# Antibody Fv mutations against a Promicromonospora DUF1902 domain-containing protein

Target sequence: MTTYAVIAYQSEQRWTLHAVGVPGAIARAALLDDAESALRELLSRLTAEDADTIAIDLAPMPGPWGFD

Starting Fv: VH: QVQLVQSGAEVKKPGASVKVSCKASGYTFNYYFIHWVRQAPGQGLEWMGYIYMDIELINYHQNFKDRVTMTRDTSISTAYMELSRLRSDDTAVYYCARSEVGTYSTPIMDPWGQGTTVTVSS VL: DIVMSQSPSSLSASVGDRVTITCKSSQSLYLSRFKRNSLAWYQQKPGKSPKLLIYWASTRASGVPDRFSGSGSGTDFTLTISSLQPEDFATYYCQQSRRDITFGQGTKLEIK

Co-folded model of the target and the binder:
């Protein structure tokens, strides 16, 4: 199981998630859970890991729209 | 030991620009945020924005969005803040500060650079 | 912006005193997904840069003496120094990080 630190940022009513240290690992969605799911699938493809073995450690960074 | 060392004091005229540098050591520069915070004489702390070092992820406070540019040069572990169209009320000490990424890394500023005094006068 | 209001603006106290500084935000700082309040406290001594004391309202940063404690939730937060020492002369700032970043105006603590 690989755990990724993931920057979570919300601006203009959209979440952007970026996995630290993985080039191109960026996913965006209106809902955080959707962005997280999309990022997990992308990480699975980029690293050749099974999506079920990927853990995400969210690190929220404040944006102009805030959190929640 | 983690350290942020900033460029020296600047004296500028109104209408000019200033570019302050912040050189990092003791950690993996690319995987952290750098914040820029200023403090006018006798005043409190004013957050200007942050920049992530690995990919372009920048957030400028609305009050500075039209005049500030934050950049980095990862080859020399250095962040930069440039403030244009300076006014006398931009006179302040400018700090850089690091924030870590992780579950418990709400944007916590630790450590801070030593500060750079910028004086804007006729 | 979320406005951060500190009180008092200044105070004087003696070594050994218990000191309480408050910080109020114009909006709740509670992050429901993380079950944490996005609030930190910083100490700044004259001529020096700020130093992190407390984050997430109540967690002490590494190396910070246990006489410093933070409490509160939502919009009302408190920094307490349980037994004031001579080296605690400083200005103290709270900081929110729920929506951009905003600092309180500061509380200047003078030691008699």
């Amino acid at each position: 199981m690989t755990t990724y630190a993931v920057i979570a940022y919300q601006s203009e009513q959209r979440w952007t998630l970026h996995a630290v240290g993985v080039p191109g690992a960026i996913a965006r969605a209106a809902l955080l859970d959707d962005a997280e799911s999309a990022l997990r699938e992308l990480l699975s493809r980029l690293t050749a890991e099974d999506a079920d073995t990927i853990a995400i450690d969210l690190a929220p960074m404040p944006g102009p729209w805030g959190f929640d | 030991q983690v350290q942020l060392v900033q460029s020296g004091a600047e004296v500028k005229k109104p209408g000019a620009s200033v570019k302050v540098s912040c050189k990092a050591s003791g950690y993996t520069f690319n995987y952290y945020f750098i914040h820029w915070v200023r403090q006018a004489p006798g005043q409190g702390l004013e957050w200007m924005g942050y920049i992530y070092m690995d990919i372009e992820l920048i957030n400028y406070h609305q009050n500075f969005k039209d005049r500030v540019t934050m950049t980095r040069d990862t080859s020399i572990s250095t962040a930069y803040m440039e403030l244009s169209r300076l006014r006398s009320d931009d006179t302040a000490v400018y700090y850089c500060a690091r924030s870590e990424v992780g579950t418990y890394s709400t944007p916590i500023m630790d450590p801070w650079g030593q500060g750079t005094t910028v004086t804007v006068s006729s | 912006d979320i406005v951060m209001s500190q009180s008092p603006s200044s105070l004087s106290a003696s070594v050994g005193d218990r000191v309480t500084i408050t910080c109020k935000s114009s909006q709740s700082l509670y992050l429901s997904r993380f079950k944490r309040n996005s609030l930190a406290w910083y100490q700044q001594k004259p001529g020096k840069s700020p130093k992190l004391l407390i984050y997430w309202a109540s967690t002490r940063a590494s190396g910070v003496p246990d006489r410093f404690s933070g409490s509160g939730s939502g919009t009302d937060f408190t920094l307490t120094i349980s037994s004031l020492q001579p080296e605690d002369f400083a200005t103290y700032y709270c900081q929110q990080s729920r929506r951009d970043i905003t600092f309180g105006q500061g509380t200047k603590l003078e030691i008699k």

All structures and binding effects described here are computed, and none is measured.

## The VH loops around target H18 and D57 to P62

Trial 1 pairs VH D54E with VL L31Y. The aspartate grazes target H18 and G21, and the leucine rests on target F67. In the prediction, the variant performs on par with the starting design, which stays the incumbent. The glutamate hydrogen-bonds to target H18 and the G21 backbone, and the tyrosine keeps the leucine's contact. VL R98 loses a backbone bond to target F67, perhaps offsetting the gain.

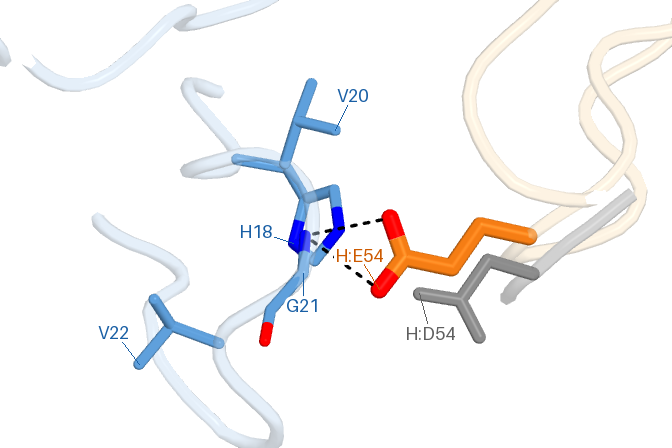
VH D54E beside target H18, V20, G21 and V22, with the old side chain gray, the new one orange and the target blue. Only one of the repeated predictions is pictured each time, with dashes for its possible hydrogen bonds; the text counts only contacts that most of the models share.

Trial 2 makes VH T106F and P107Y. The threonine skims target P60, while the proline lies against target M61 and P62. For this variant, predicted binding deteriorates. The phenylalanine meets target P60, but the tyrosine finds no steady contact, suggesting that the compact proline fits this spot better.

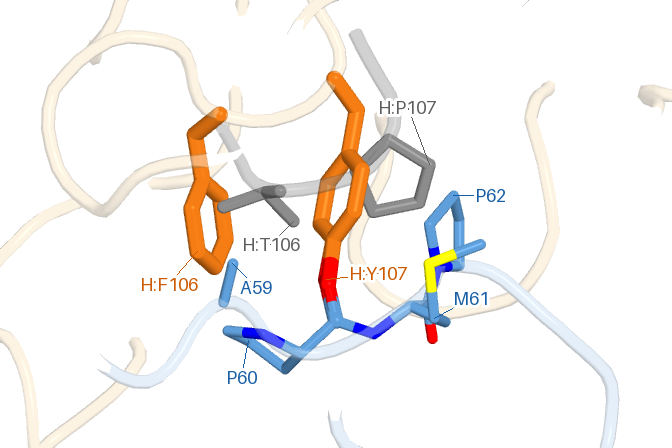
VH T106F and P107Y beside target A59 to P62.

Trial 3 combines VH I55S and S105I. The isoleucine leans on target H18, and the serine brushes target A59 and P60. This binder is expected to stick about as well as the incumbent, which is retained. Both new residues make only marginal contact, and VH T103 loses its backbone bond to target D57, apparently at little net cost.

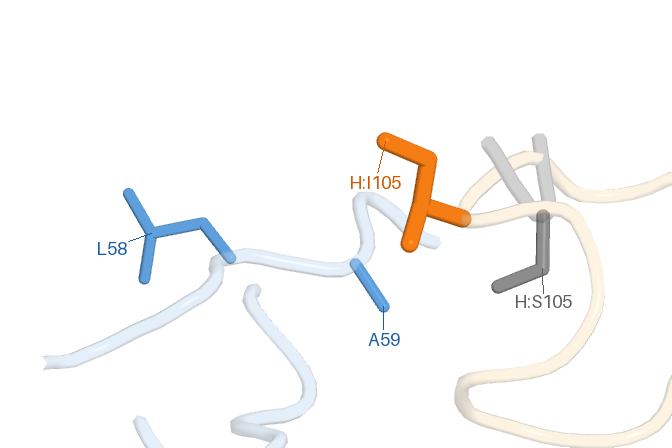
VH S105I beside target L58 and A59.

Trial 4 introduces VH G102S and T103S in CDR-H3. The glycine lies loosely along target D57 to A59, and the threonine's backbone hydrogen-bonds to target D57. The complex is predicted to form more readily, and both mutations enter the incumbent. VH S103 now sits against target D57 and bonds to it through its side chain, while VH S102 only grazes target A59. The hydroxyl-carboxylate pairing is a plausible cause, though neither mutation is tested alone.

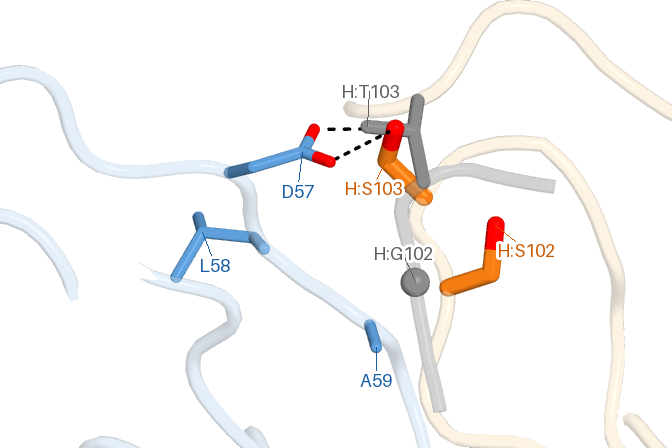
VH G102S and T103S beside target D57, L58 and A59.

## CDR-H3 and the VL loops along target D57 to D68

Trial 5 joins VH D54E with VL R98G. The aspartate hardly reaches target H18 and G21, whereas the arginine contacts target F67 and bonds to its backbone. The variant is predicted to outperform the incumbent, and both mutations carry forward. The glutamate again bonds to target H18 and G21, and the glycine makes a backbone bond with target G63. Since VH D54E brings no net gain in trial 1, glycine's flexibility may matter, but the credit cannot be separated.

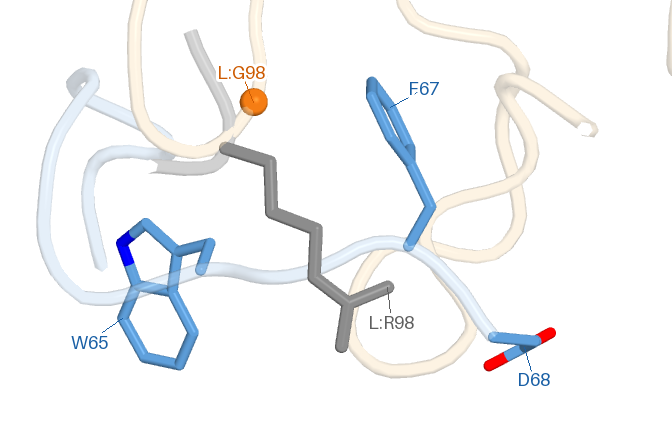
VL R98G beside target W65, F67 and D68.

Trial 6 makes VH S102D and S103Y. The first serine skims target D57 to P60, and the second holds target D57 with two hydrogen bonds. Computed binding deteriorates sharply. The tyrosine touches target D57 without either bond, and the new aspartate, which grazes target A59, may be repelled by that nearby carboxylate.

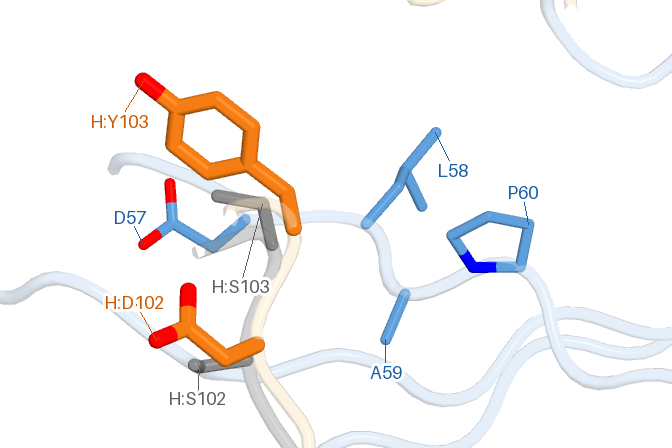
VH S102D and S103Y beside target D57 to P60.

Trial 7 tries VH S103T with VL R99A. The serine bonds to target D57, while the arginine bonds twice to the target G63 backbone and touches G66. This binder is predicted to stick far worse than the incumbent. The threonine keeps contact but loses both bonds, and the alanine retains only the backbone bond. Losing polar contacts at two sites probably explains the drop.

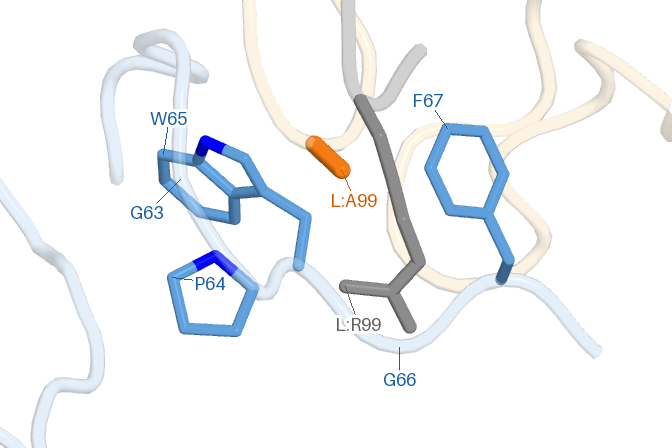
VL R99A beside target G63 to F67.

Trial 8 brings VL L29Y and S32V into CDR-L1. The leucine rests on target F67, and the serine brushes target D68. The complex is expected to form less readily. The tyrosine makes no lasting contact, and the valine meets target D68 with a nonpolar surface, likely a poor partner for a carboxylate.

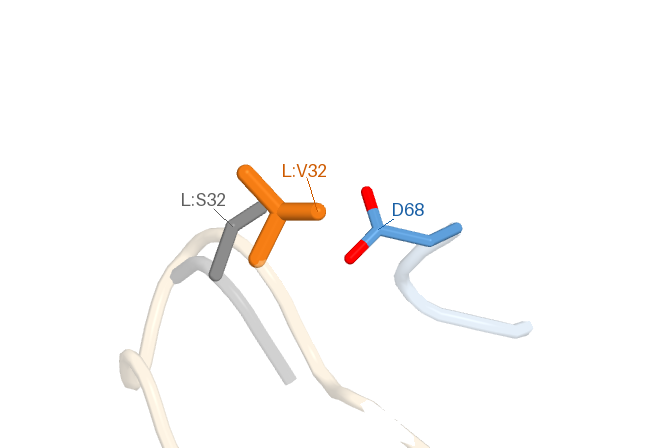
VL S32V beside target D68.

Trial 9 combines VH P107Y with VL S97I. The proline sits against target P62, and the serine lightly touches target P60, P62 and F67. In the model, the variant performs worse than the incumbent. The isoleucine reaches target P62, but the tyrosine is disengaged as in trial 2, again suggesting a site suited to proline.

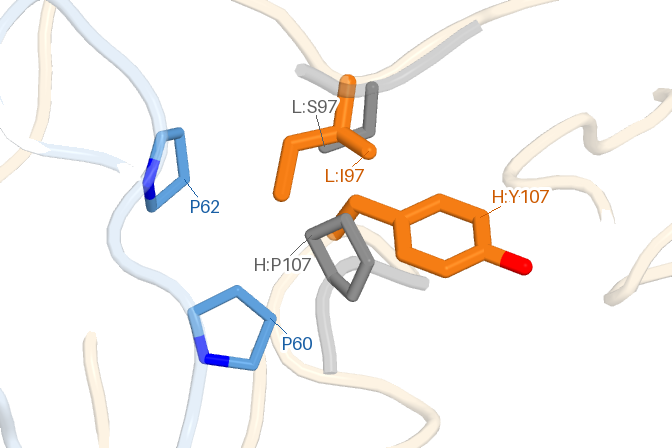
VH P107Y and VL S97I beside target P60 and P62.

Trial 10 makes VL S28R and D100G, at residues that only graze target F67 and P62, respectively. Predicted binding falls steeply. The arginine has no steady partner, and the glycine skims target P62 and G63. These local contacts explain little. Elsewhere, VL R99 loses its backbone bond with target G63 and VH T106 leaves target A59 and P60, so the loops may have shifted.

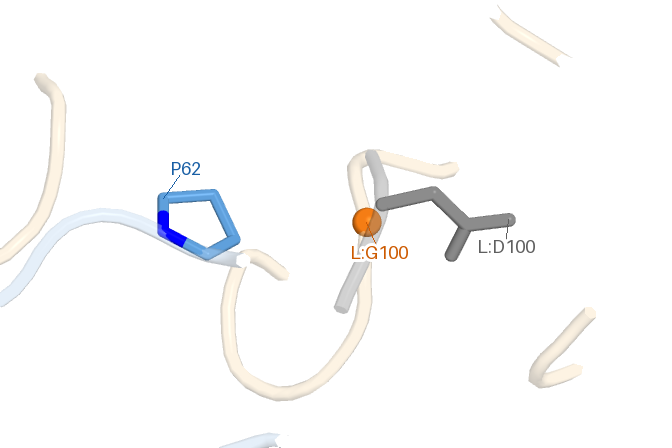
VL D100G beside target P62, with the old binder laid onto the new pose.

## CDR-H2 and CDR-L1 around target L58 to P62

Trial 11 pairs VH Y50F with VL R33S. The tyrosine contacts target M61 and P62 and bonds to the latter's backbone. The arginine touches target L32 and W65 and forms a salt bridge with target E36. This binder is expected to stick much worse than the incumbent. The phenylalanine keeps only target P62, and the serine just brushes target F67. The missing hydroxyl, the missing charge or both could be responsible.

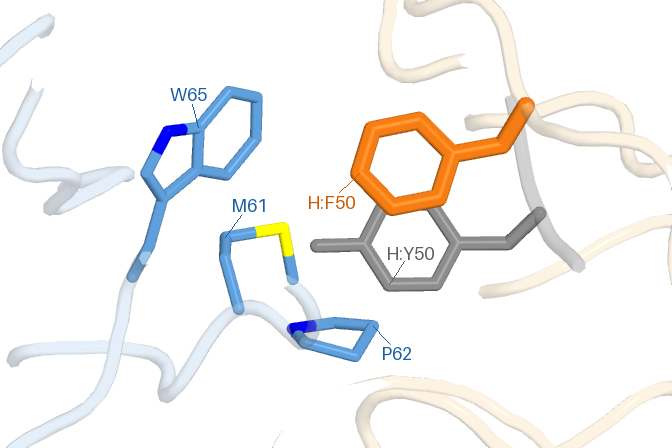
VH Y50F beside target M61, P62 and W65.

Trial 12 introduces VH N30L and VL F34W. The asparagine has no steady target contact, while the phenylalanine lies against target L58, P60 and W65. The complex is predicted to form more readily, and both mutations join the incumbent. The tryptophan covers target L58, P60 and F67 and hydrogen-bonds to the L58 backbone. With the leucine making no steady contact, the indole's broader ring and NH donor are the likelier cause, though they are not tested separately.

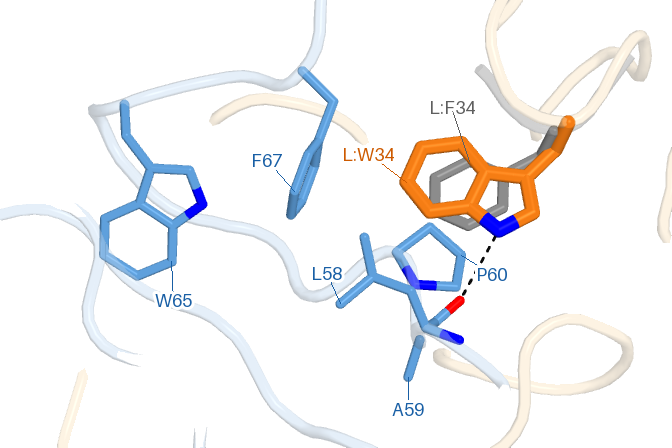
VL F34W beside target L58, A59, P60, W65 and F67.

Trial 13 makes VH Y50W and S103W. The tyrosine engages target M61 and P62, and the serine bonds twice to target D57. The variant is computed to perform far worse than the incumbent. VH W50 keeps the bond to the target P62 backbone but trades target M61 for Y9. VH W103 makes only glancing contacts, so the lost bonds to target D57 are again a likely contributor.

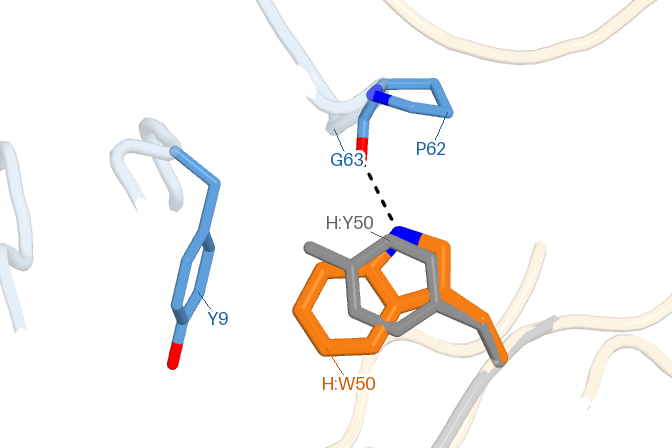
VH Y50W beside target Y9, P62 and G63, with the old binder laid onto the new pose.

## The nonpolar surface at target I7, Y9 and A59 to P62

Trial 14 combines VH T106V with VL I101N. The threonine spans target A59 to M61, and the isoleucine rests on target P62. Modelled binding deteriorates greatly. The valine keeps target A59 and P60 but loses M61, and the asparagine still meets target P62, where a polar amide probably suits the ring poorly. VH S103 also loses its backbone bond to target D57.

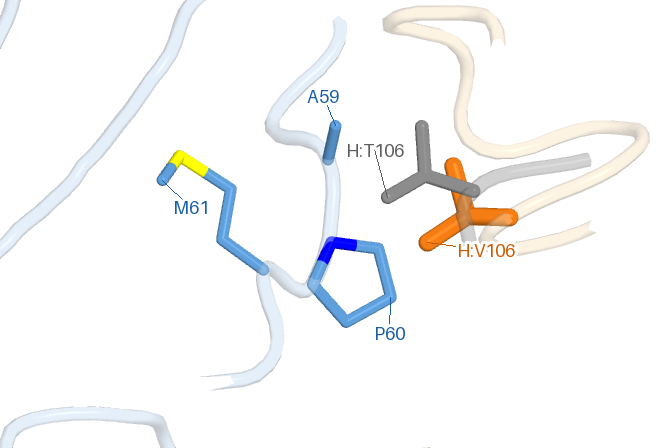
VH T106V beside target A59, P60 and M61.

Trial 15 tries VH T106R and VL G98A. The threonine contacts target A59 to M61, and the glycine shares a backbone bond with target G63. This binder is predicted to stick worse than the incumbent. The arginine engages only target P60, bonding to its backbone. VL A98 and R99 both lose their backbone bonds with target G63, although VL D100 gains one, suggesting that even a methyl group rearranges CDR-L3.

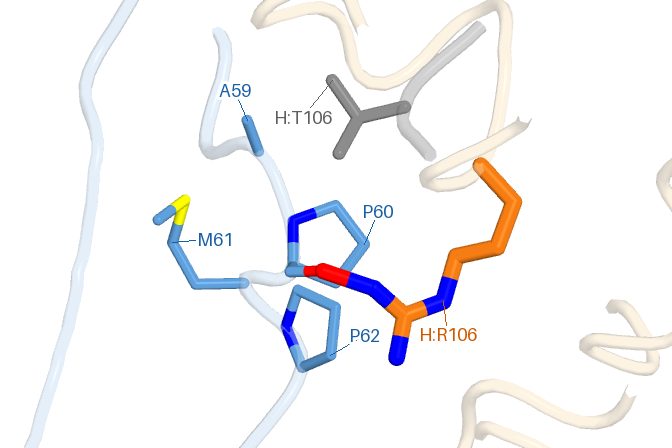
VH T106R beside target A59 to P62.

Trial 16 makes VH L57G and S102E. The leucine lies on target Y9 and M61, and the serine grazes target D57, A59 and P60. The complex is expected to form far less readily. The glycine scarcely reaches target Y9, the glutamate has no steady contact, and VH T106 loses its packing. Lost nonpolar surface and, as in trial 6, an acid near target D57 may both contribute.

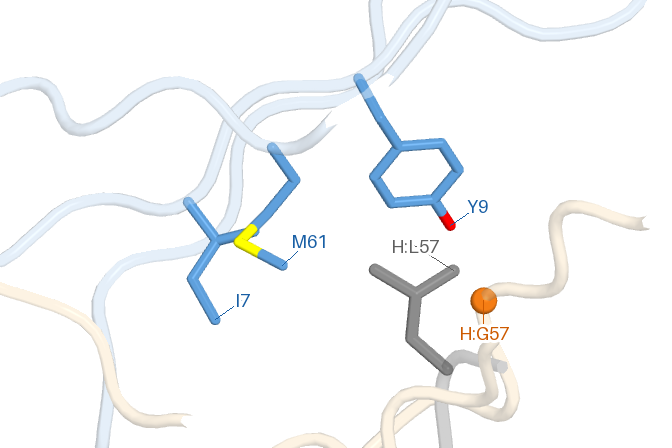
VH L57G beside target I7, Y9 and M61.

Trial 17 pairs VH E54S with VH V101W. The glutamate bonds to target H18 and G21, and the valine sits against target I7 and V20. In the prediction, the variant performs far worse than the incumbent. The serine loses both bonds, although VH Y52 gains one to target H18. The tryptophan contacts target A5, I7 and A59, and its bulk may be why VH T106 leaves target A59 and P60.

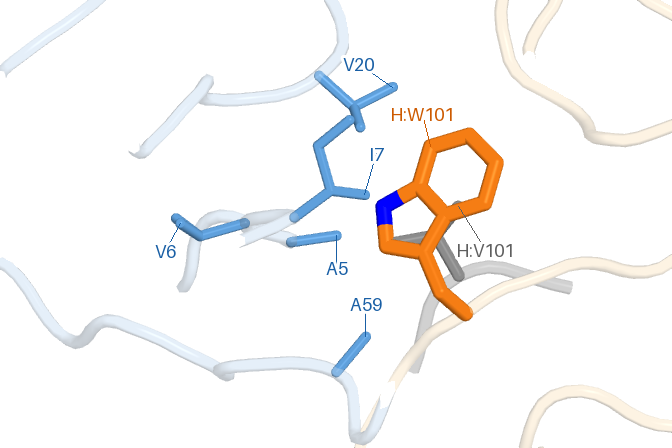
VH V101W beside target A5, V6, I7, V20 and A59.

Trial 18 introduces VH P107G and VL W34M. The proline touches target P62, while the tryptophan covers target L58, P60 and F67 and bonds to the L58 backbone. Predicted binding deteriorates sharply. The glycine makes no steady contact and the methionine keeps only target P60, suggesting that these flexible residues cannot replace the rings' packing or the indole's hydrogen bond.

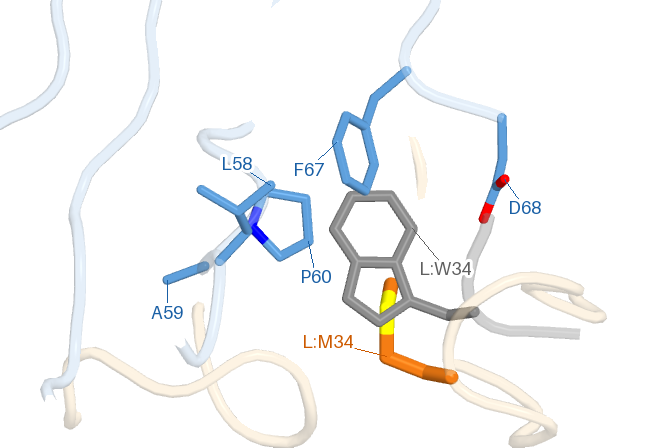
VL W34M beside target L58, A59, P60, F67 and D68.

## The whole interface

The best design is the incumbent from trial 12, carrying VH N30L, D54E, G102S and T103S with VL F34W and R98G. It is predicted to bind far better than the start, and its interface is modelled with confidence.

Final Fv: VH: QVQLVQSGAEVKKPGASVKVSCKASGYTFLYYFIHWVRQAPGQGLEWMGYIYMEIELINYHQNFKDRVTMTRDTSISTAYMELSRLRSDDTAVYYCARSEVSSYSTPIMDPWGQGTTVTVSS VL: DIVMSQSPSSLSASVGDRVTITCKSSQSLYLSRWKRNSLAWYQQKPGKSPKLLIYWASTRASGVPDRFSGSGSGTDFTLTISSLQPEDFATYYCQQSGRDITFGQGTKLEIK

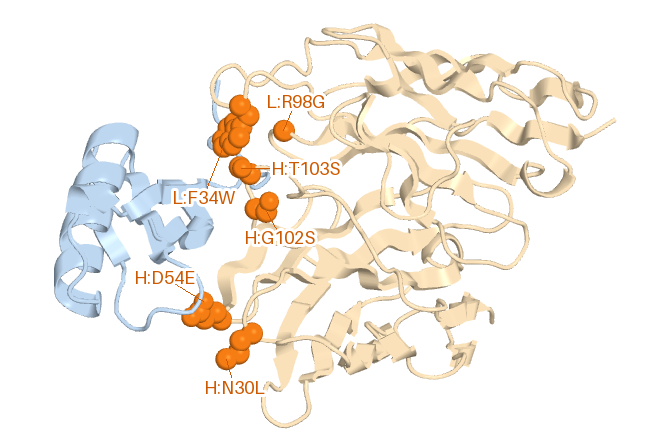
The final complex, with the target pale blue, the binder pale orange and the side chains that differ from the start as orange spheres.

Because the mutations come in pairs, preferences at single positions are inferences. The predictions favor a binder that follows target D57 to D68, bonding to its backbone and covering its prolines. That means tryptophan at VL 34 for target L58 and P60, tyrosine at VH 50 for target M61 and P62, and glycine and arginine at VL 98 and 99 for target G63. Modestly sized residues supply further packing: VH L57, V101, T106 and P107, and VL I101.

For the target's polar side chains, the predictions favor a small hydroxyl, serine, at VH 103 for target D57 and a positive charge at VL 33 for target D33 and E36. Less certainly, they favor glutamate at VH 54 for target H18. They disfavor acids at VH 102, bulky residues at VH 101, 103, 106 and 107, a polar residue at VL 101, and glycine at VH 57, VH 107 or VL 100.